The target was a STAS/SEC14 domain-containing protein from Cytophagales.

Target sequence: MVINFLEDADGSRCTLSFEEADGWLRATWRGHVDAAEAMRGAENYLAQSGPFHCPYLLNDNLALQGSWFDSIEWLERAWLPQALQRGLRYVAHVVQADTRTDILTLSFPAPLVGVLELQLFHHMVEAEEWLRTCQQLA

Starting binder sequence: MSALEEIREIGEEFREYAEEQGISEKVVRVLESLQRSKERSVEEDDDPEFLRWLVVNFEAYGKRLMKRYAQ

This is the structural model for those sequences.
């Protein structure tokens, strides 16, 4: 079920969906996304995700082009606490192997280590498998 | 030691620890599945910074998982 999407003038897009059969939210990024667009997409997640109380996010960057994360500080300090408040606990990032700037690494202060689990994958099936195993252990 | 060798060595240590502590096969299967994914990523990517991140992340996650389900 598509929840909504944000589209820029150049056709770049972030789509937020709930995968009913799998039980996770999915964010899908397409096209050339700059830092401002990335922040708006992350804020859209915060605005839309609360009613789902969903611990699982599949962040699909396979169709993403270019660099869009200039700094992870905002994600760690502003976005993450709010996402945790909405119930987020597991994030699977799917990124292309040959794209250095698509590596999303979050540094957590020691008290937050283990509160959210984040894994990075080059293939969608592996990310989905990991999320399913997390659901099975829950 | 290569990133691939490090990931394999870390995985072996986790399997030994899980056997010693009687940790559920479900937990071991999660780590084995994740290990296979990390090994594949190492074969597909040659960025040294990314490869180091994969090794550190796999070890840290596995330790947290083992600690959570050991008791």
């Amino acid at each position: 079920m598509v929840i909504n999407f944000l589209e820029d003038a150049d056709g770049s897009r972030c789509t937020l969906s709930f995968e009913e059969a799998d039980g996770w939210l999915r964010a899908t990024w397409r096209g050339h996304v700059d830092a401002a667009e990335a922040m708006r997409g992350a804020e859209n997640y915060l605005a839309q995700s609360g009613p789902f109380h969903c611990p699982y996010l599949l962040n699909d960057n396979l169709a993403l082009q270019g660099s869009w994360f200039d700094s992870i500080e905002w994600l760690e300090r502003a976005w993450l606490p709010q996402a945790l408040q909405r119930g987020l606990r597991y994030v699977a990032h799917v990124v292309q192997a040959d794209t250095r700037t698509d590596i999303l690494t979050l540094s957590f202060p020691a008290p937050l280590v283990g509160v959210l689990e984040l894994q990075l994958f080059h293939h969608m099936v592996e990310a989905e498998e990991w999320l399913r195993t997390c659901q099975q252990l829950a | 030691m290569s990133a691939l060798e490090e990931i394999r060595e870390i995985g072996e240590e986790f399997r030994e620890y899980a056997e010693e502590q009687g940790i559920s096969e479900k937990v071991v299967r999660v780590l084995e599945s994740l290990q296979r994914s990390k090994e594949r990523s190492v074969e597909e990517d040659d960025d040294p910074e990314f490869l180091r991140w994969l090794v550190v992340n796999f070890e840290a996650y596995g330790k947290r998982l083992m600690k959570r389900y050991a008791q």

Nothing was measured in a lab: every structure and every effect came from computational prediction.

The first variant, F50I with L65A in the binder's helix 3, ranked far worse than the starting baseline. Phe50 had rested against the target's His122, and Leu65 had grazed its Leu137. The variant could not be placed reliably on the target, so there were no new contacts to explain the loss.

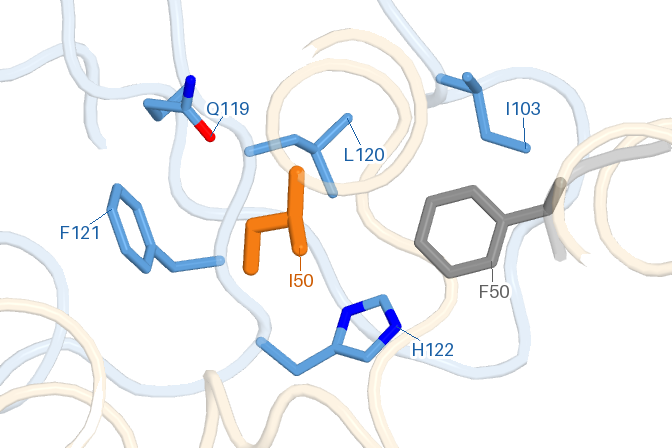
F50I overlaid on the earlier pose near target Leu120, Phe121 and His122, with the old side chain gray, the new one orange and target residues blue. Throughout, dashed lines are the polar contacts of just the one model drawn; the text goes by what most predictions agree on, which may be fewer bonds.

K26E in helix 2, with D45I in the following loop, was also strongly disfavored by the calculation. Lys26 had lain near the target's Gln136 and Leu137, while Asp45 had hydrogen-bonded to its His122. An isoleucine side chain cannot make that bond, but no dependable complex emerged to show which substitution mattered.

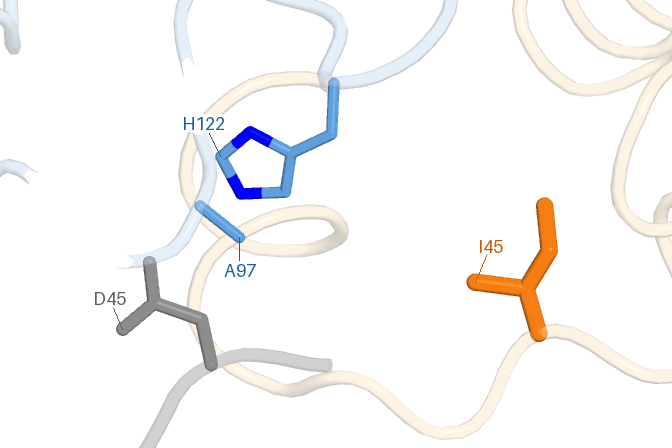
D45I overlaid on the earlier pose, beside target Ala97 and His122.

S41M in helix 2 and Y69H in helix 3 together outperformed the start in silico. Ser41 had hardly reached the target's His122, whereas Met41 packed against Leu120, Phe121 and His122. His69 kept the tyrosine's contact with target Leu137. The longer, nonpolar methionine plausibly filled a gap, although neither substitution was tested alone. Both were carried forward in the new baseline.

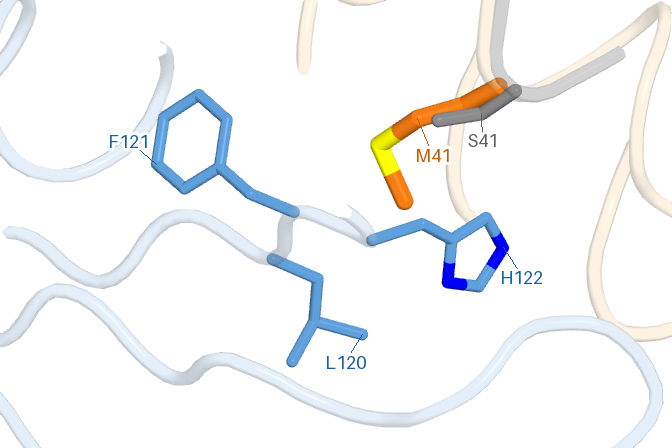
S41M beside target Leu120, Phe121 and His122.

S33T and L34F, both in helix 2, were predicted to be harmless, and the baseline stood. Thr33 traded a hydrogen bond to the target's Glu129 for packing. Phe34 kept the leucine's contacts with target Phe121 and Trp130 and added Gln119, suggesting room for a larger hydrophobic group.

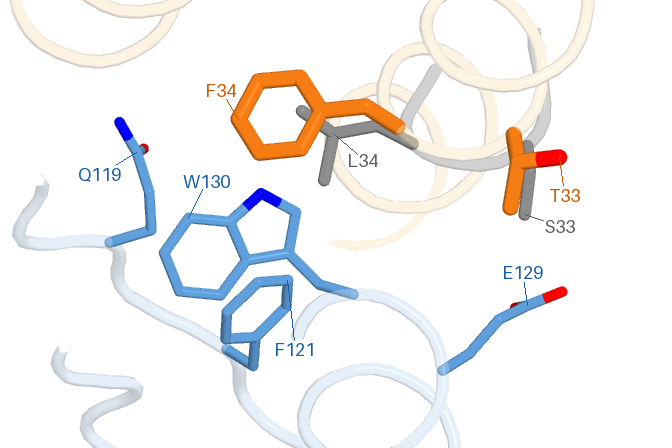
L34F and S33T with target Gln119, Phe121, Glu129 and Trp130.

W53E with R68K in helix 3 ranked level with the baseline and was not kept. Trp53 had covered the target's Ile103 and Leu120, and Arg68 had bonded to its Gly114 backbone and formed a salt bridge with Glu117. Their replacements made only glancing contacts, so these interactions appeared dispensable, or were offset by new ones along binder helix 2.

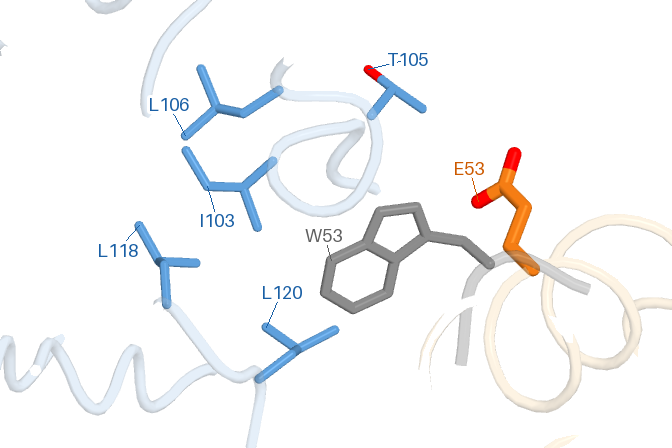
W53E near target Ile103, Thr105 and Leu120.

The helix 2 pair K26A and V30R was predicted to be very harmful. Ala26 lost the lysine's hydrogen bond to the target's Gln136 backbone. Arg30 kept the valine's contacts with target Thr133 and Leu137 and reached Cys134, but placing a charge on this largely nonpolar patch may have been costly.

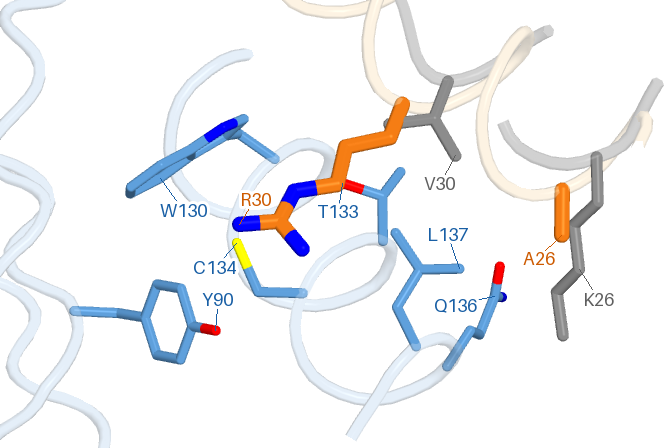
V30R and K26A near target Thr133, Cys134, Gln136 and Leu137.

S37A and K38H, further along helix 2, were neutral in the calculation and were not adopted. Ala37 sat against the target's Phe121 and Glu126 as serine had. His38 gave up hydrogen bonds to target Gln119 and the Leu120 backbone, which suggested that neither was essential.

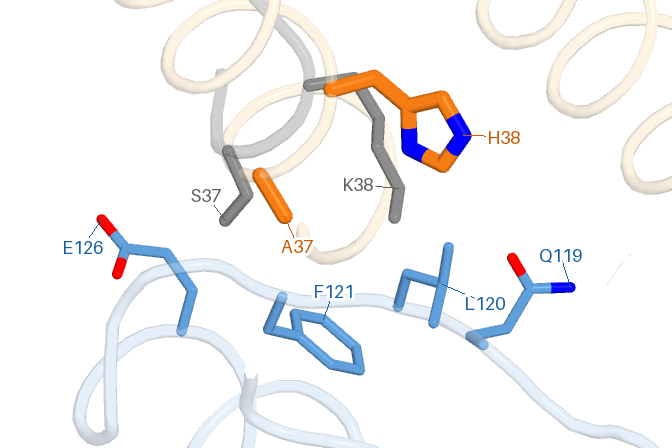
S37A and K38H with target Gln119, Leu120, Phe121 and Glu126.

E44R in helix 2 with E49D in helix 3 badly underperformed in silico. Glu44 had packed against and hydrogen-bonded to the target's His123, which Arg44 only brushed. Binder position 49 had no stable target contact before or after, making the charge reversal at 44 the likelier cause.

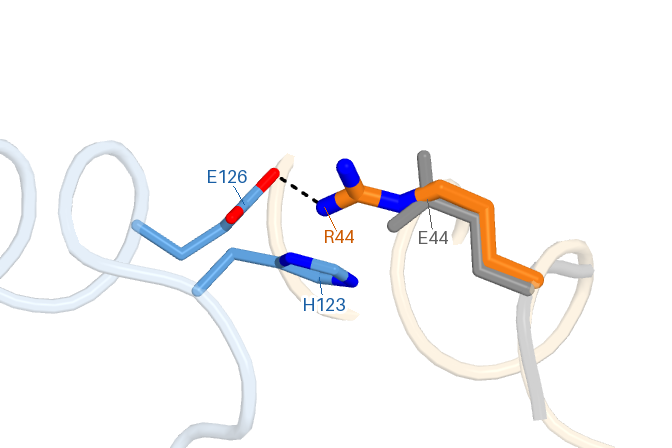
E44R near target His123 and Glu126, with the old binder overlaid on the new pose.

K26I and V27W, neighbors in helix 2, ranked far worse. Trp27 leaned on the target's Leu137, which valine had only grazed, while Ile26 lost the lysine's hold on Gln136 and Leu137. The binder's Val30 and Ser37 also lost packing, so the bulky indole may have shifted the helix.

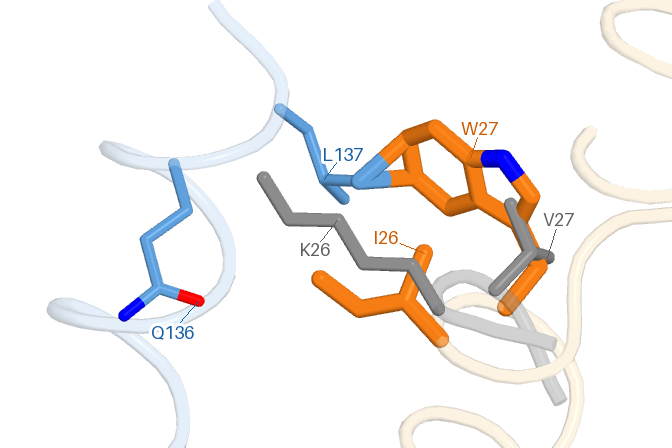
K26I and V27W beside target Gln136 and Leu137.

The calculation strongly disfavored D46P in the loop with Y61W in helix 3. Pro46 removed a negative charge near the target's Asp98, but proline also restricts the backbone. Tyr61 had packed against target Glu117 and Trp130 and hydrogen-bonded to the latter, whereas Trp61 scarcely met either. A stiffened loop or an oversized ring could have been responsible.

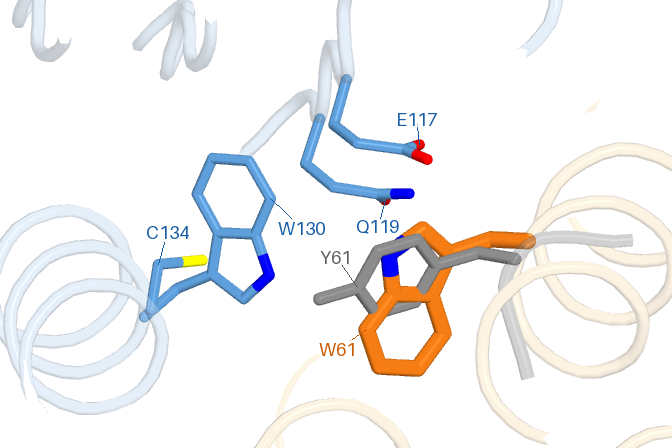
Y61W among target Glu117, Gln119, Trp130 and Cys134.

V30Y in helix 2 with R68H in helix 3 was predicted to be very harmful. Tyr30 kept the valine's partners and added packing and a hydrogen bond to the target's Trp130, but the binder's Leu34 lost its contact with that ring. His68 no longer reached target Gly114 or Glu117. As with Arg30, crowding was a possible cause.

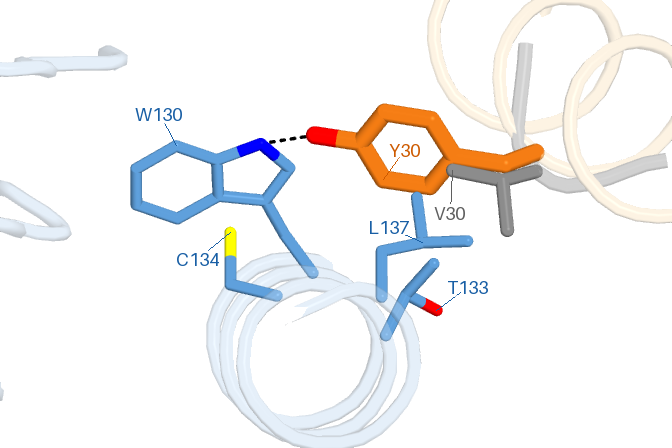
V30Y with target Trp130, Thr133, Cys134 and Leu137.

K38H with Y61M ranked about the same as the baseline, which stayed in place. His38 again lost the lysine's hydrogen bonds, and Met61 only skimmed the target's Glu117 and Gln119. A flexible nonpolar chain thus seemed tolerable at 61, even without the ring's contact with target Trp130.

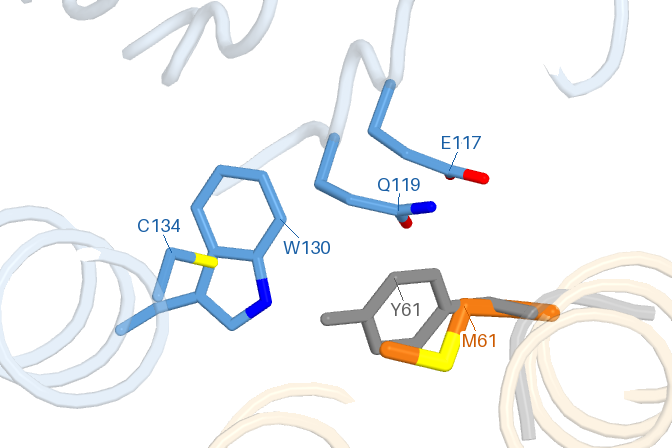
Y61M near target Glu117, Gln119 and Trp130.

F50M and R68Y in helix 3 underperformed in silico. Phe50 had lain against the target's Ile103 and Leu120, while Met50 met Arg100, Ile103 and Leu104. Tyr68 lost the arginine's polar contacts, but so had Lys68 without penalty. The cost may instead have come from losing the ring at 50 or the positive charge at 68.

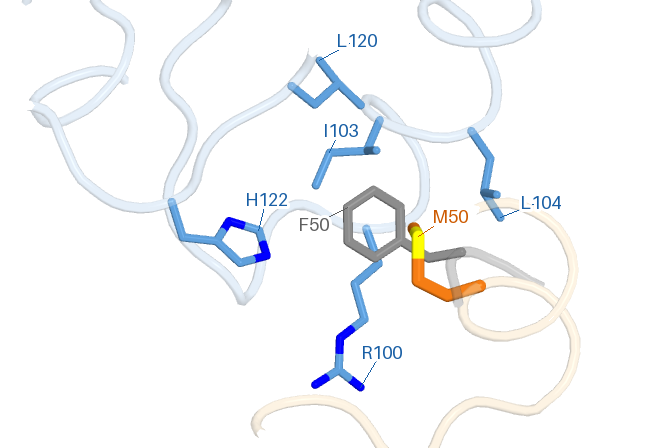
F50M among target Arg100, Ile103, Leu104 and Leu120.

L34Y in helix 2 with E49Q in helix 3 ranked worse. Tyr34 hydrogen-bonded to the target's Gln119 and stayed on Trp130 but left Phe121, while Gln49 made only a faint contact with target Leu104. Since phenylalanine had been tolerated at 34, the added hydroxyl may have suited this aromatic patch poorly.

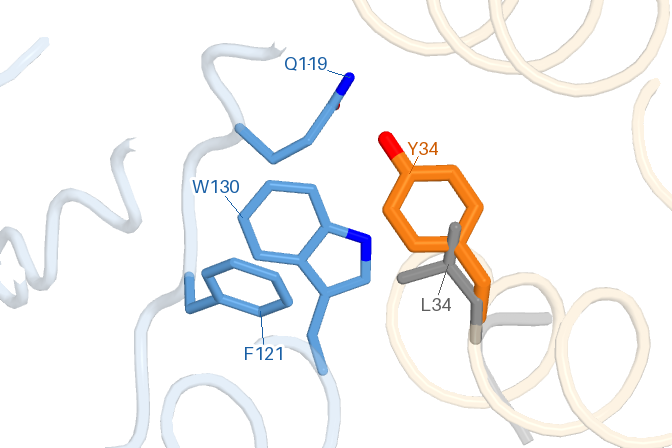
L34Y with target Gln119, Phe121 and Trp130.

R40L in helix 2 and L65D in helix 3 were heavily disfavored by the calculation. Arg40 had formed a salt bridge with the target's Glu126, and Leu65 had packed against its Leu137. The variant removed a paired charge and put another at a nonpolar contact. Either could have hurt, but its modelled placement was too uncertain to interpret.

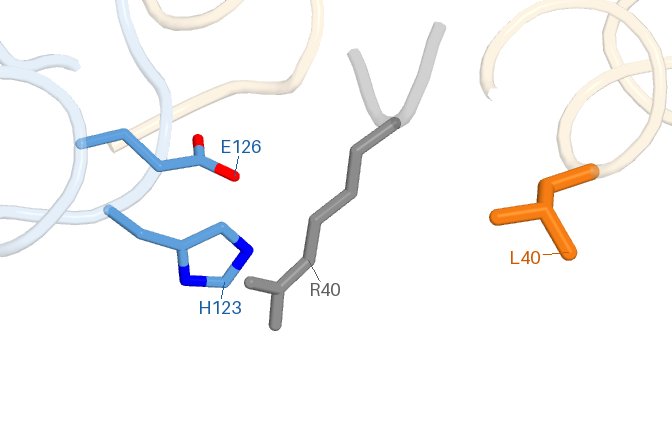
R40L overlaid on the earlier pose, beside target His123 and Glu126.

K38H with Y61F was predicted to be helpful, and both entered the baseline. Phe61 kept the ring's packing against the target's Glu117 and Trp130 without the hydrogen bond, while His38 only grazed its Gln119. This variant differed from the K38H and Y61M pair only at 61, so phenylalanine was favored over methionine there, probably because its ring fitted better. Binder Val27, Val30 and Ser33 gained contacts too, but had also done so in neutral variants.

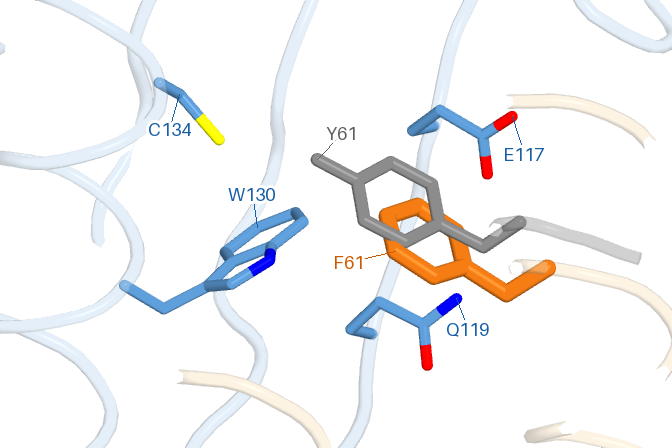
Y61F among target Glu117, Gln119, Trp130 and Cys134.

S33K with E44A, both in helix 2, ranked far below this new baseline. Lys33 exchanged the serine's packing and backbone hydrogen bond at the target's Trp130 for a salt bridge with Glu129. Ala44 lost the glutamate's hold on target His123, and the binder's Arg40 let go of it too. Together with the E44R result, this suggested that engaging His123 mattered.

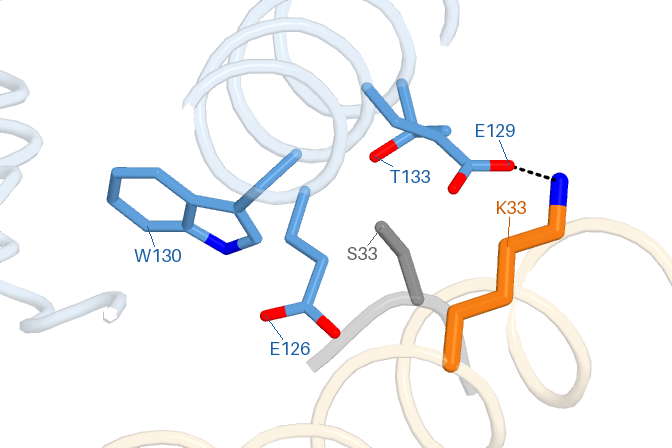
S33K near target Glu126, Glu129, Trp130 and Thr133.

The best design overall carried K38H, S41M, Y61F and Y69H. It ranked far better than the start, and its interface was predicted with confidence.

Final binder sequence: MSALEEIREIGEEFREYAEEQGISEKVVRVLESLQRSHERMVEEDDDPEFLRWLVVNFEAFGKRLMKRHAQ

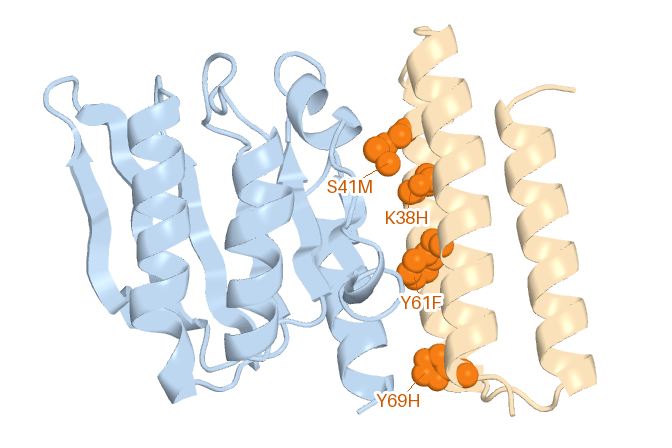
The whole final complex, with the target pale blue, the binder pale orange and side chains that differ from the start as orange spheres.

The predictions favored a binder with well-fitted nonpolar side chains at the center of the interface. These were Met41 against the target's Leu120, Phe121 and His122, Leu34 against its Phe121 and Trp130, Phe61 against its Glu117 and Trp130, and a compact Val30 against its Thr133, Cys134 and Leu137. The binder's Phe50 supplied a ring beside target Leu104 and Leu120. Around these, the favored design placed polar partners: Arg40 and Glu44 on target His123, Arg40 also paired with Glu126, a small Ser33 at target Trp130, and loop aspartates 45 and 47 facing target Arg100.

The calculation disfavored variants with bulky residues at binder positions 27 or 30, tyrosine at 34 or tryptophan at 61. It also disfavored those that replaced Lys26, Arg40, Glu44, Asp45, Phe50 or Leu65, or removed the positive charge at 68, while positions 37, 38 and 53 appeared more forgiving. Because substitutions always came in pairs, most of these single-position preferences remained inferences.